Student: The target is a bacterial PsbP C-terminal domain-containing protein: MVTLSAASAAMAQGWRTYSAPDYGFSMLVPDDTKITTKEFGSGWGGLVGDSDGVRVIGIAKLGAPEEAREIEAFGVDVTGIPAGRWTQIDSGSGQGWSWYRTVRAQDGGRLVFGGYGVGKRGSYLLILITTPEVFNAYRPDFDKWYNSIRLN

The starting minibinder is: SEIYKKLSKRSQIAVFVLGYTEEEARELLEFEERNGSAGAGSDSPLSPETIEFIRRLAEERRRRRRQ

A model of the two together, with the target as the first chain:
Amino acid sequence: MVTLSAASAAMAQGWRTYSAPDYGFSMLVPDDTKITTKEFGSGWGGLVGDSDGVRVIGIAKLGAPEEAREIEAFGVDVTGIPAGRWTQIDSGSGQGWSWYRTVRAQDGGRLVFGGYGVGKRGSYLLILITTPEVFNAYRPDFDKWYNSIRLN
Amino acid sequence: SEIYKKLSKRSQIAVFVLGYTEEEARELLEFEERNGSAGAGSDSPLSPETIEFIRRLAEERRRRRRQ
């Protein structure tokens, strides 16, 4: 018998589309997700969304596309998860991405899942942070979230 | 707000991404000032020492609960 956590309740809820038109992307989020946005200047902007036990993060840099190594280094910088803990699990293009890489990282009690890459308006890091337990229990919902990402 | 403006850009974004409190942001700022970081608003990549500091703050945050 699996004990449900607060994150489990969030994953059982309905989903809604969240659009970030100023940065040219959209994705599904659980209905109860609390979105906070912030601009950092020089084309940088971001959002975080909190829903019981899961933190969704979208960071965009508008303008000339960054190289893959630059976006990877950025992900290390803003999460504190060392480069050696990251694994590429897929790559491709489509849904507005000129190219993307799907990544996972695990460090201590944190698991990161998501993707990064380049679209027509700039470079993106779109990830979630959760625990291994929550991720393993609700993988299809995290896949649904990831597959919903559209760069416009 | 004044603390965030003094951080490097990558640290500002890290504080936002990780949901750090003003106290945690101040600790990061003190670390950056001690270690001669590029300064307010710089878009330079973080040093390995700063990345490790951010990592340790995240671990300490998880063990401390807000009252």

All structures and binding effects here are computed predictions, not experimental measurements. What do the binder changes P45A and L46R do?

Tutor: They make a far poorer predicted binder. In the original loop, L46 rests against target D77 and forms a backbone hydrogen bond with it, while P45 only grazes it. The variant has no reliable bound model, so the cause is unclear, and the starting design stays.

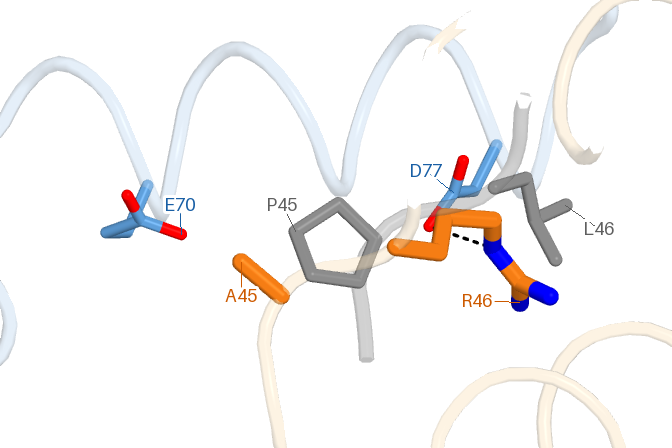
L46R and P45A near target E70 and D77, with old side chains gray, new ones orange and target residues blue. Each close-up shows one of several predicted models, with close polar atoms joined by dashes; a bond that most other predictions lack is treated as absent in the text.

Student: What about A14Q, F16M and I51M?

Tutor: They are predicted to diminish binding sharply. Binder F16 originally lies across the target's strands, including K38, F40 and V48, while A14 meets target V78 and I51 meets target V76 and G80. Losing the ring or crowding position 14 could hurt, but the variant cannot be placed confidently and is dropped.

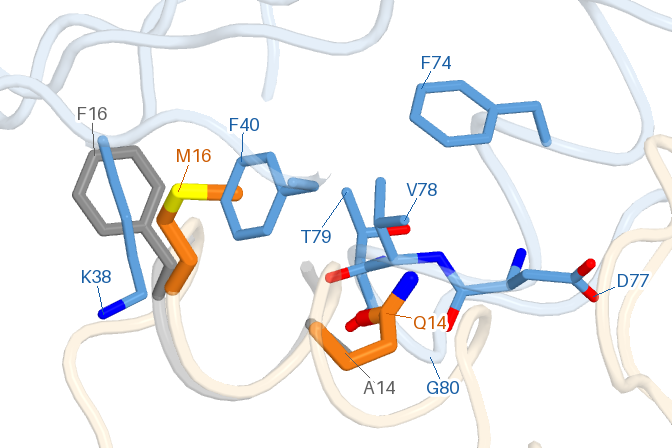
F16M and A14Q overlaid on the earlier pose, near target K38, F40 and V78.

Student: And Q12F with A14L?

Tutor: That pair is predicted to be strongly deleterious and is also discarded. Binder Q12 only brushes target F40, and the small A14 sits against target V78. Larger side chains may not fit, though there is no dependable pose to show it.

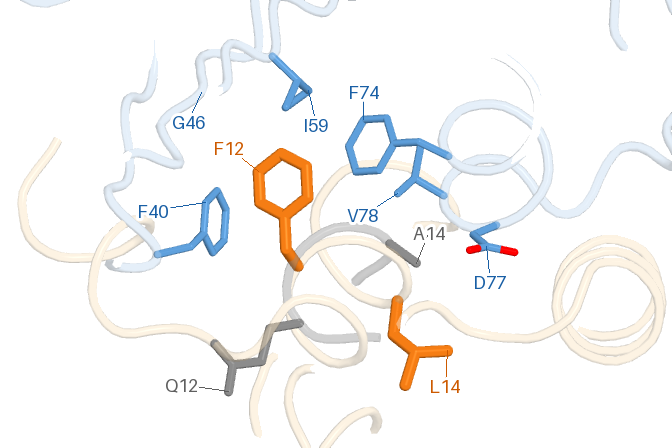
Q12F and A14L overlaid on the earlier pose, near target F40, F74 and V78.

Student: How do K9T, I51V and E59D fare?

Tutor: They are predicted to boost binding, giving the best design so far, on which the next round builds. The smaller V51 keeps target V76 and G80 and adds D77. T9 largely gives up lysine's contact with target W44, and D59 remains near the like-charged target D107. Binder D43 also gains a salt bridge to target K61. No single change can take the credit.

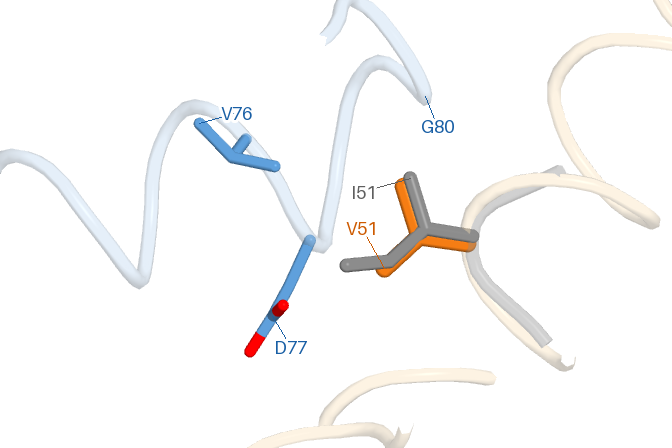
I51V beside target V76, D77 and G80.

Student: What follows from I13L and V51T?

Tutor: A poorer predicted binder, so neither is kept. L13 still touches target F40, W44 and I59 but loses F74 and V78, suggesting that isoleucine's shape better spans this hydrophobic patch. The more polar T51 loses target G80.

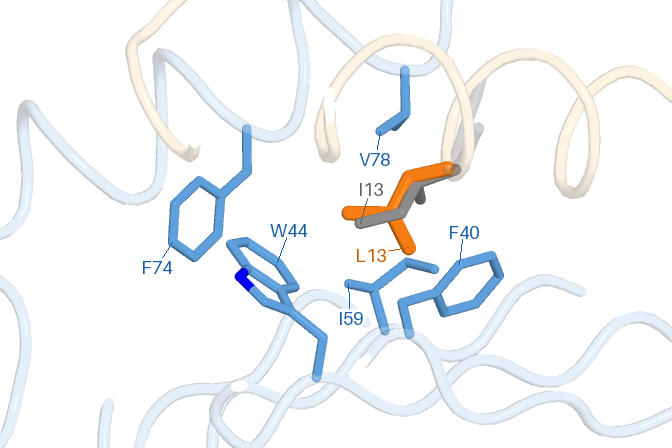
I13L among target F40, W44, I59, F74 and V78.

Student: And V17L with L46R?

Tutor: Predicted binding falls steeply, and both are rejected. L17 trades target I59 for V48, and neighboring binder F16 loses its backbone hydrogen bond to target R55. R46 still touches target D77, but without the backbone hydrogen bond. Either change could be responsible.

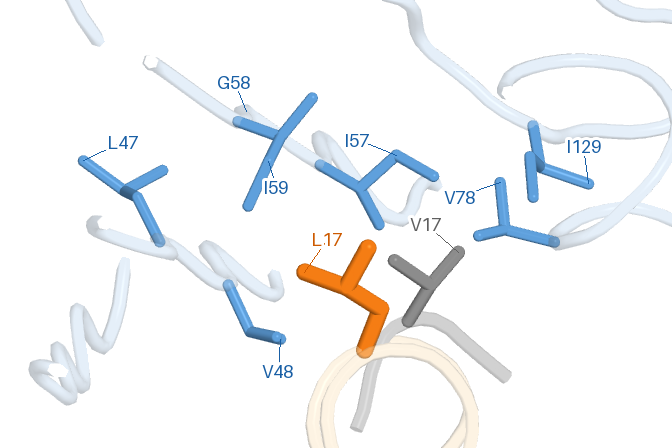
V17L among target V48, I57, I59 and V78.

Student: What do F16L and L18M do?

Tutor: They are predicted to be highly deleterious and are set aside. L16 keeps target K38, F40 and V48 but loses T36, T37, G46, L47 and I59, probably because it cannot cover the strands as a flat ring does. M18 keeps target T79 and adds R110.

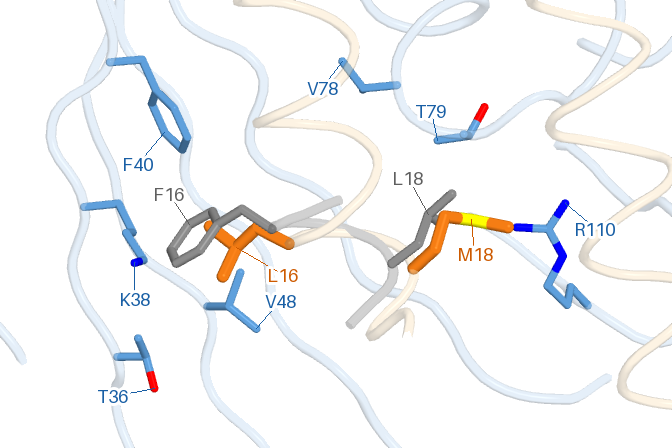
F16L and L18M with target K38, F40, V48, T79 and R110.

Student: How about E27R and R62F?

Tutor: These make a better predicted binder, and both carry forward. R62 hydrogen-bonds to the backbone of target G108, whereas F62 lies against target G109, R110 and T131. Position 27 has no lasting target contact either way, so the ring's packing is the likelier explanation, though it is not tested alone.

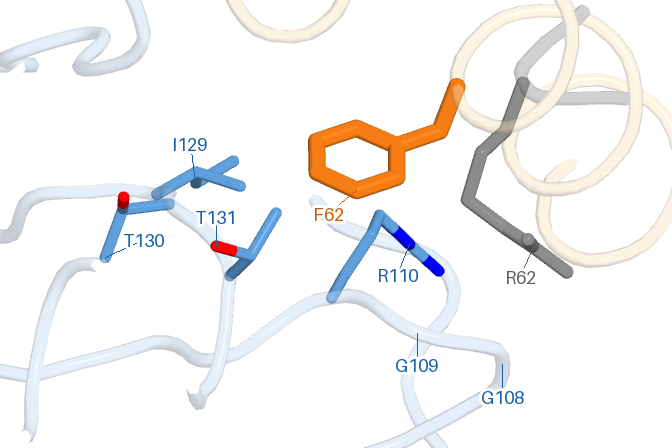
R62F beside target G108, G109, R110 and T131.

Student: What happens with V17I and A58G?

Tutor: They are predicted to diminish binding and are not retained. I17 adds target V48, but binder F16 loses target I59 and its hydrogen bond to target R55, as if the extra bulk nudges it aside. Position 58 skims target R110 either way, though glycine may weaken the binder's helix.

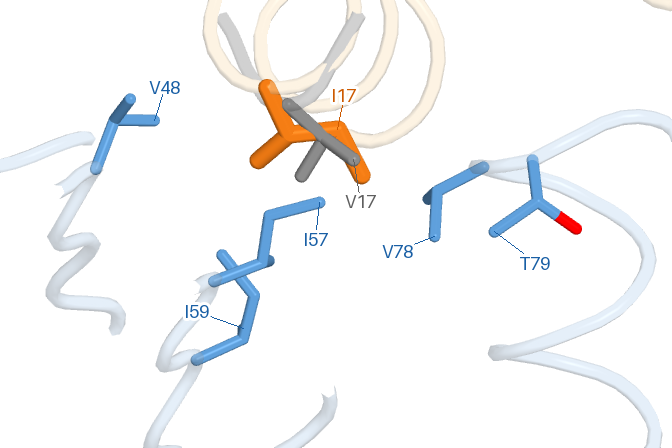
V17I among target V48, I57, I59 and V78.

Student: And L18M with L46H?

Tutor: The result is a much poorer predicted binder, so both are dropped. H46 preserves the contacts with target D77, while M18 leaves target T79 for I129 and gains a backbone hydrogen bond to target R55. Binder F16 loses its own bond to R55, and binder I13 loses target V78, suggesting a less snug fit for their helix.

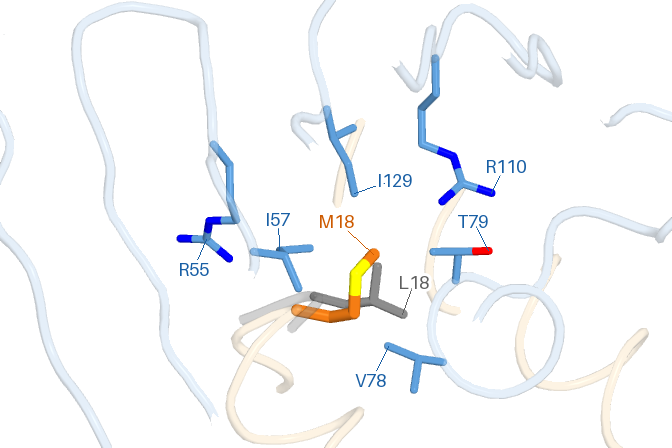
L18M near target R55, T79 and I129.

Student: What about Y4L, V17I and F53L?

Tutor: They are predicted to be deleterious, and none stays. Position 4 touches target K38 either way, and position 53 makes no steady contact. I17 again gains target V48 while binder F16 loses target R55 and I59. The repeat casts suspicion on V17I without isolating it.

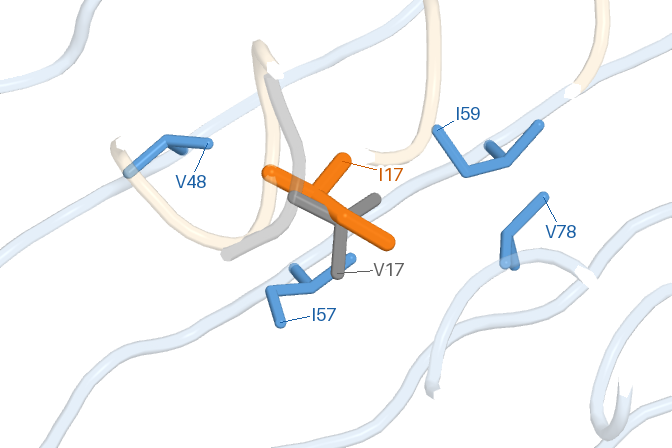
V17I with target V48, I57, I59 and V78.

Student: How does the round with L18E and R61S go?

Tutor: It is predicted to be beneficial and becomes the best design so far. L18's contact with target T79 gives way to a salt bridge between E18 and target R110, a plausible gain from pairing opposite charges. Position 61 has no persistent target contact before or after.

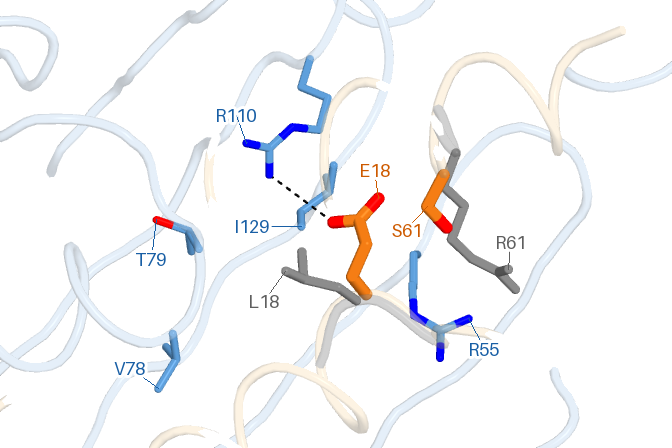
L18E and R61S with target R55, T79 and R110.

Student: And V17E with F62W?

Tutor: They are predicted to diminish binding greatly and are discarded. Binder V17 nestles against target I57, I59 and V78, where burying a charge is probably costly. Tryptophan may also be too large for F62's site by target R110 and I129. Without a trustworthy pose, both ideas remain inferences.

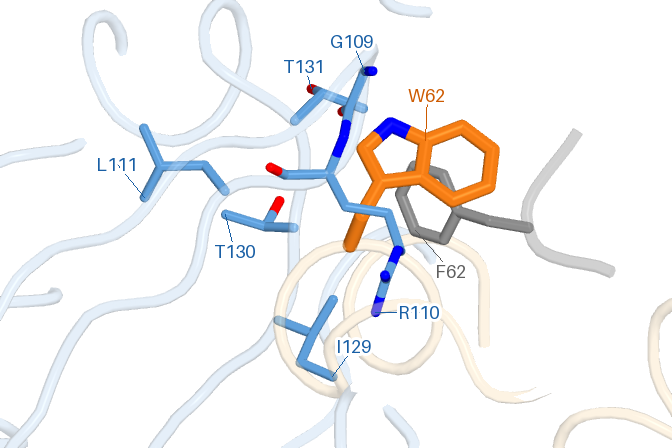
F62W overlaid on the earlier pose, near target R110, I129 and T131.

Student: What comes of L46K and D59Y?

Tutor: A far poorer predicted binder, which is not pursued. K46 keeps the contacts with target D77, and Y59 reaches target G108, so the local contacts do not explain it. Elsewhere, binder F16 loses target R55 and I59, and binder V17 loses target V78.

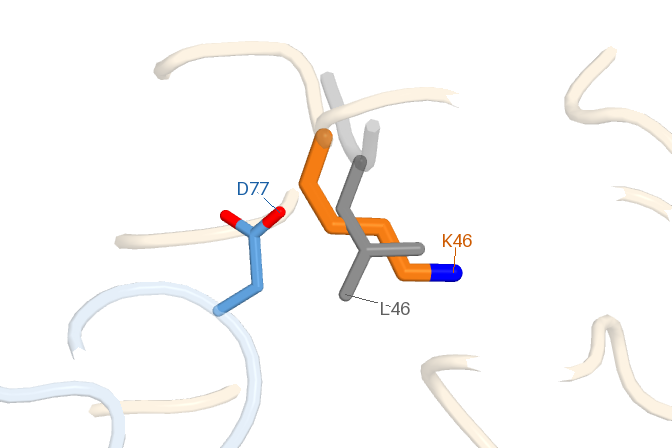
L46K beside target D77.

Student: How about V17F and V51E?

Tutor: These are predicted to be severely deleterious and are left out. A ring may overfill valine's site by target I57 and I59, while E51 could be repelled by target D77. No reliable bound model emerges to separate these possibilities.

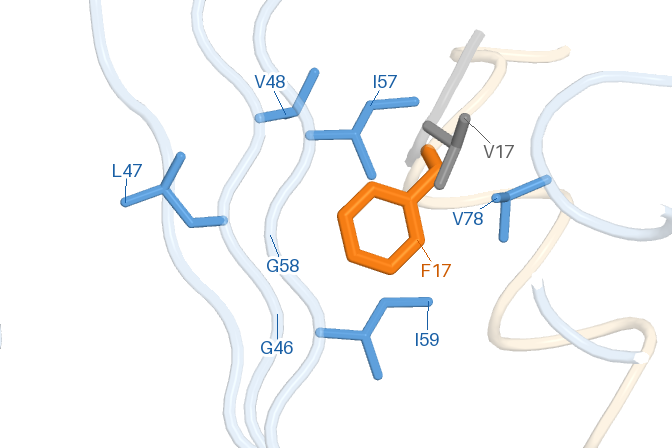
V17F overlaid on the earlier pose, among target V48, I57, I59 and V78.

Student: And E18L with E24Q?

Tutor: They make a poorer predicted binder, so both glutamates stay. Restoring L18 recovers target T79 but removes the salt bridge to target R110. Position 24 has no steady target contact, which supports the inference that the bridge matters.

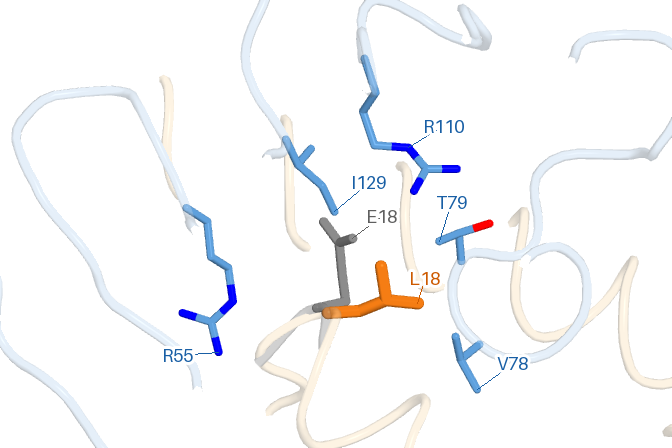
E18L near target T79 and R110.

Student: What do F16R and I54A do?

Tutor: They are predicted to diminish binding drastically and are rejected. Arginine puts a flexible, charged chain where the ring lies beside target K38 and F40, and alanine shortens the side chain meeting target G80. Either could hurt, but the variant's placement is uncertain.

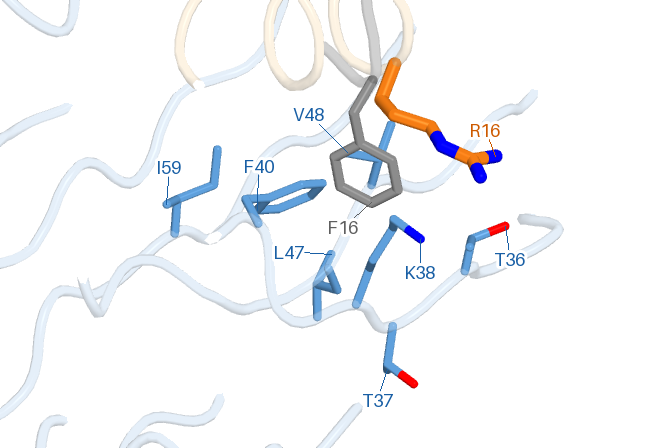
F16R with target K38, F40, V48 and I59.

Student: What about R10K and L46V?

Tutor: That is a much poorer predicted binder, and neither change is kept. K10 still touches target F74 and D77 but loses the salt bridge, so charge alone may not replace arginine's reach. V46 loses the backbone hydrogen bond and hardly meets target D77.

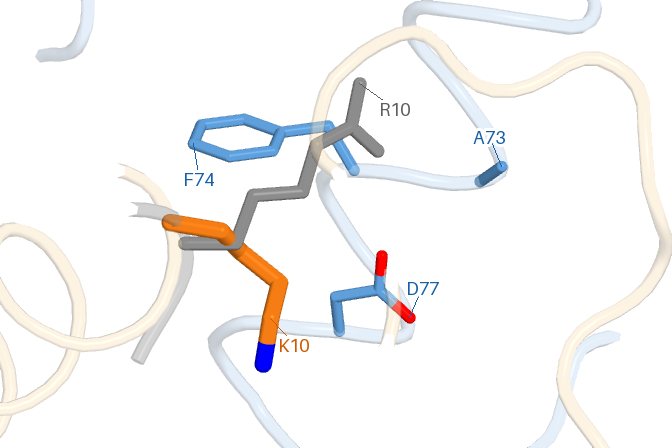
R10K beside target A73, F74 and D77.

Student: Which design is best overall?

Tutor: The one carrying K9T, L18E, E27R, I51V, E59D, R61S and R62F, a far better predicted binder than the start, with a confidently modelled interface: SEIYKKLSTRSQIAVFVEGYTEEEARRLLEFEERNGSAGAGSDSPLSPETVEFIRRLADESFRRRRQ

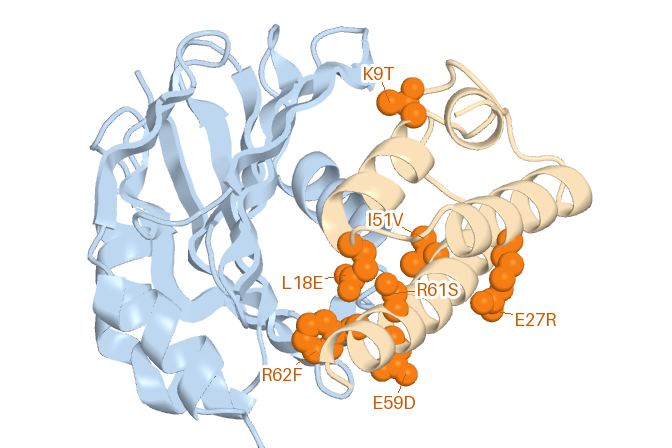
The final complex, with the target pale blue, the binder pale orange and side chains that differ from the start as orange spheres.

Student: What does this target want from a binder?

Tutor: The predictions favor a closely fitted hydrophobic face on the binder's second helix: isoleucine at 13 spanning target F40 and F74, a small alanine at 14, phenylalanine at 16 across the strands, and a compact valine at 17. Both 16 and 17 should keep their backbone hydrogen bonds to target R55.

Around that core, they favor binder R10, E18 and D43 pairing with target D77, R110 and K61, respectively. They also favor binder L46 and V51 against target D77, and binder F62 against target R110 and T131.

Since the changes come in groups, individual preferences are inferred. Still, the predictions argue against adding bulk at 14 or 17, putting charge in the core, removing the ring at 16, making 51 polar or replacing L46, even when the substitution looks conservative.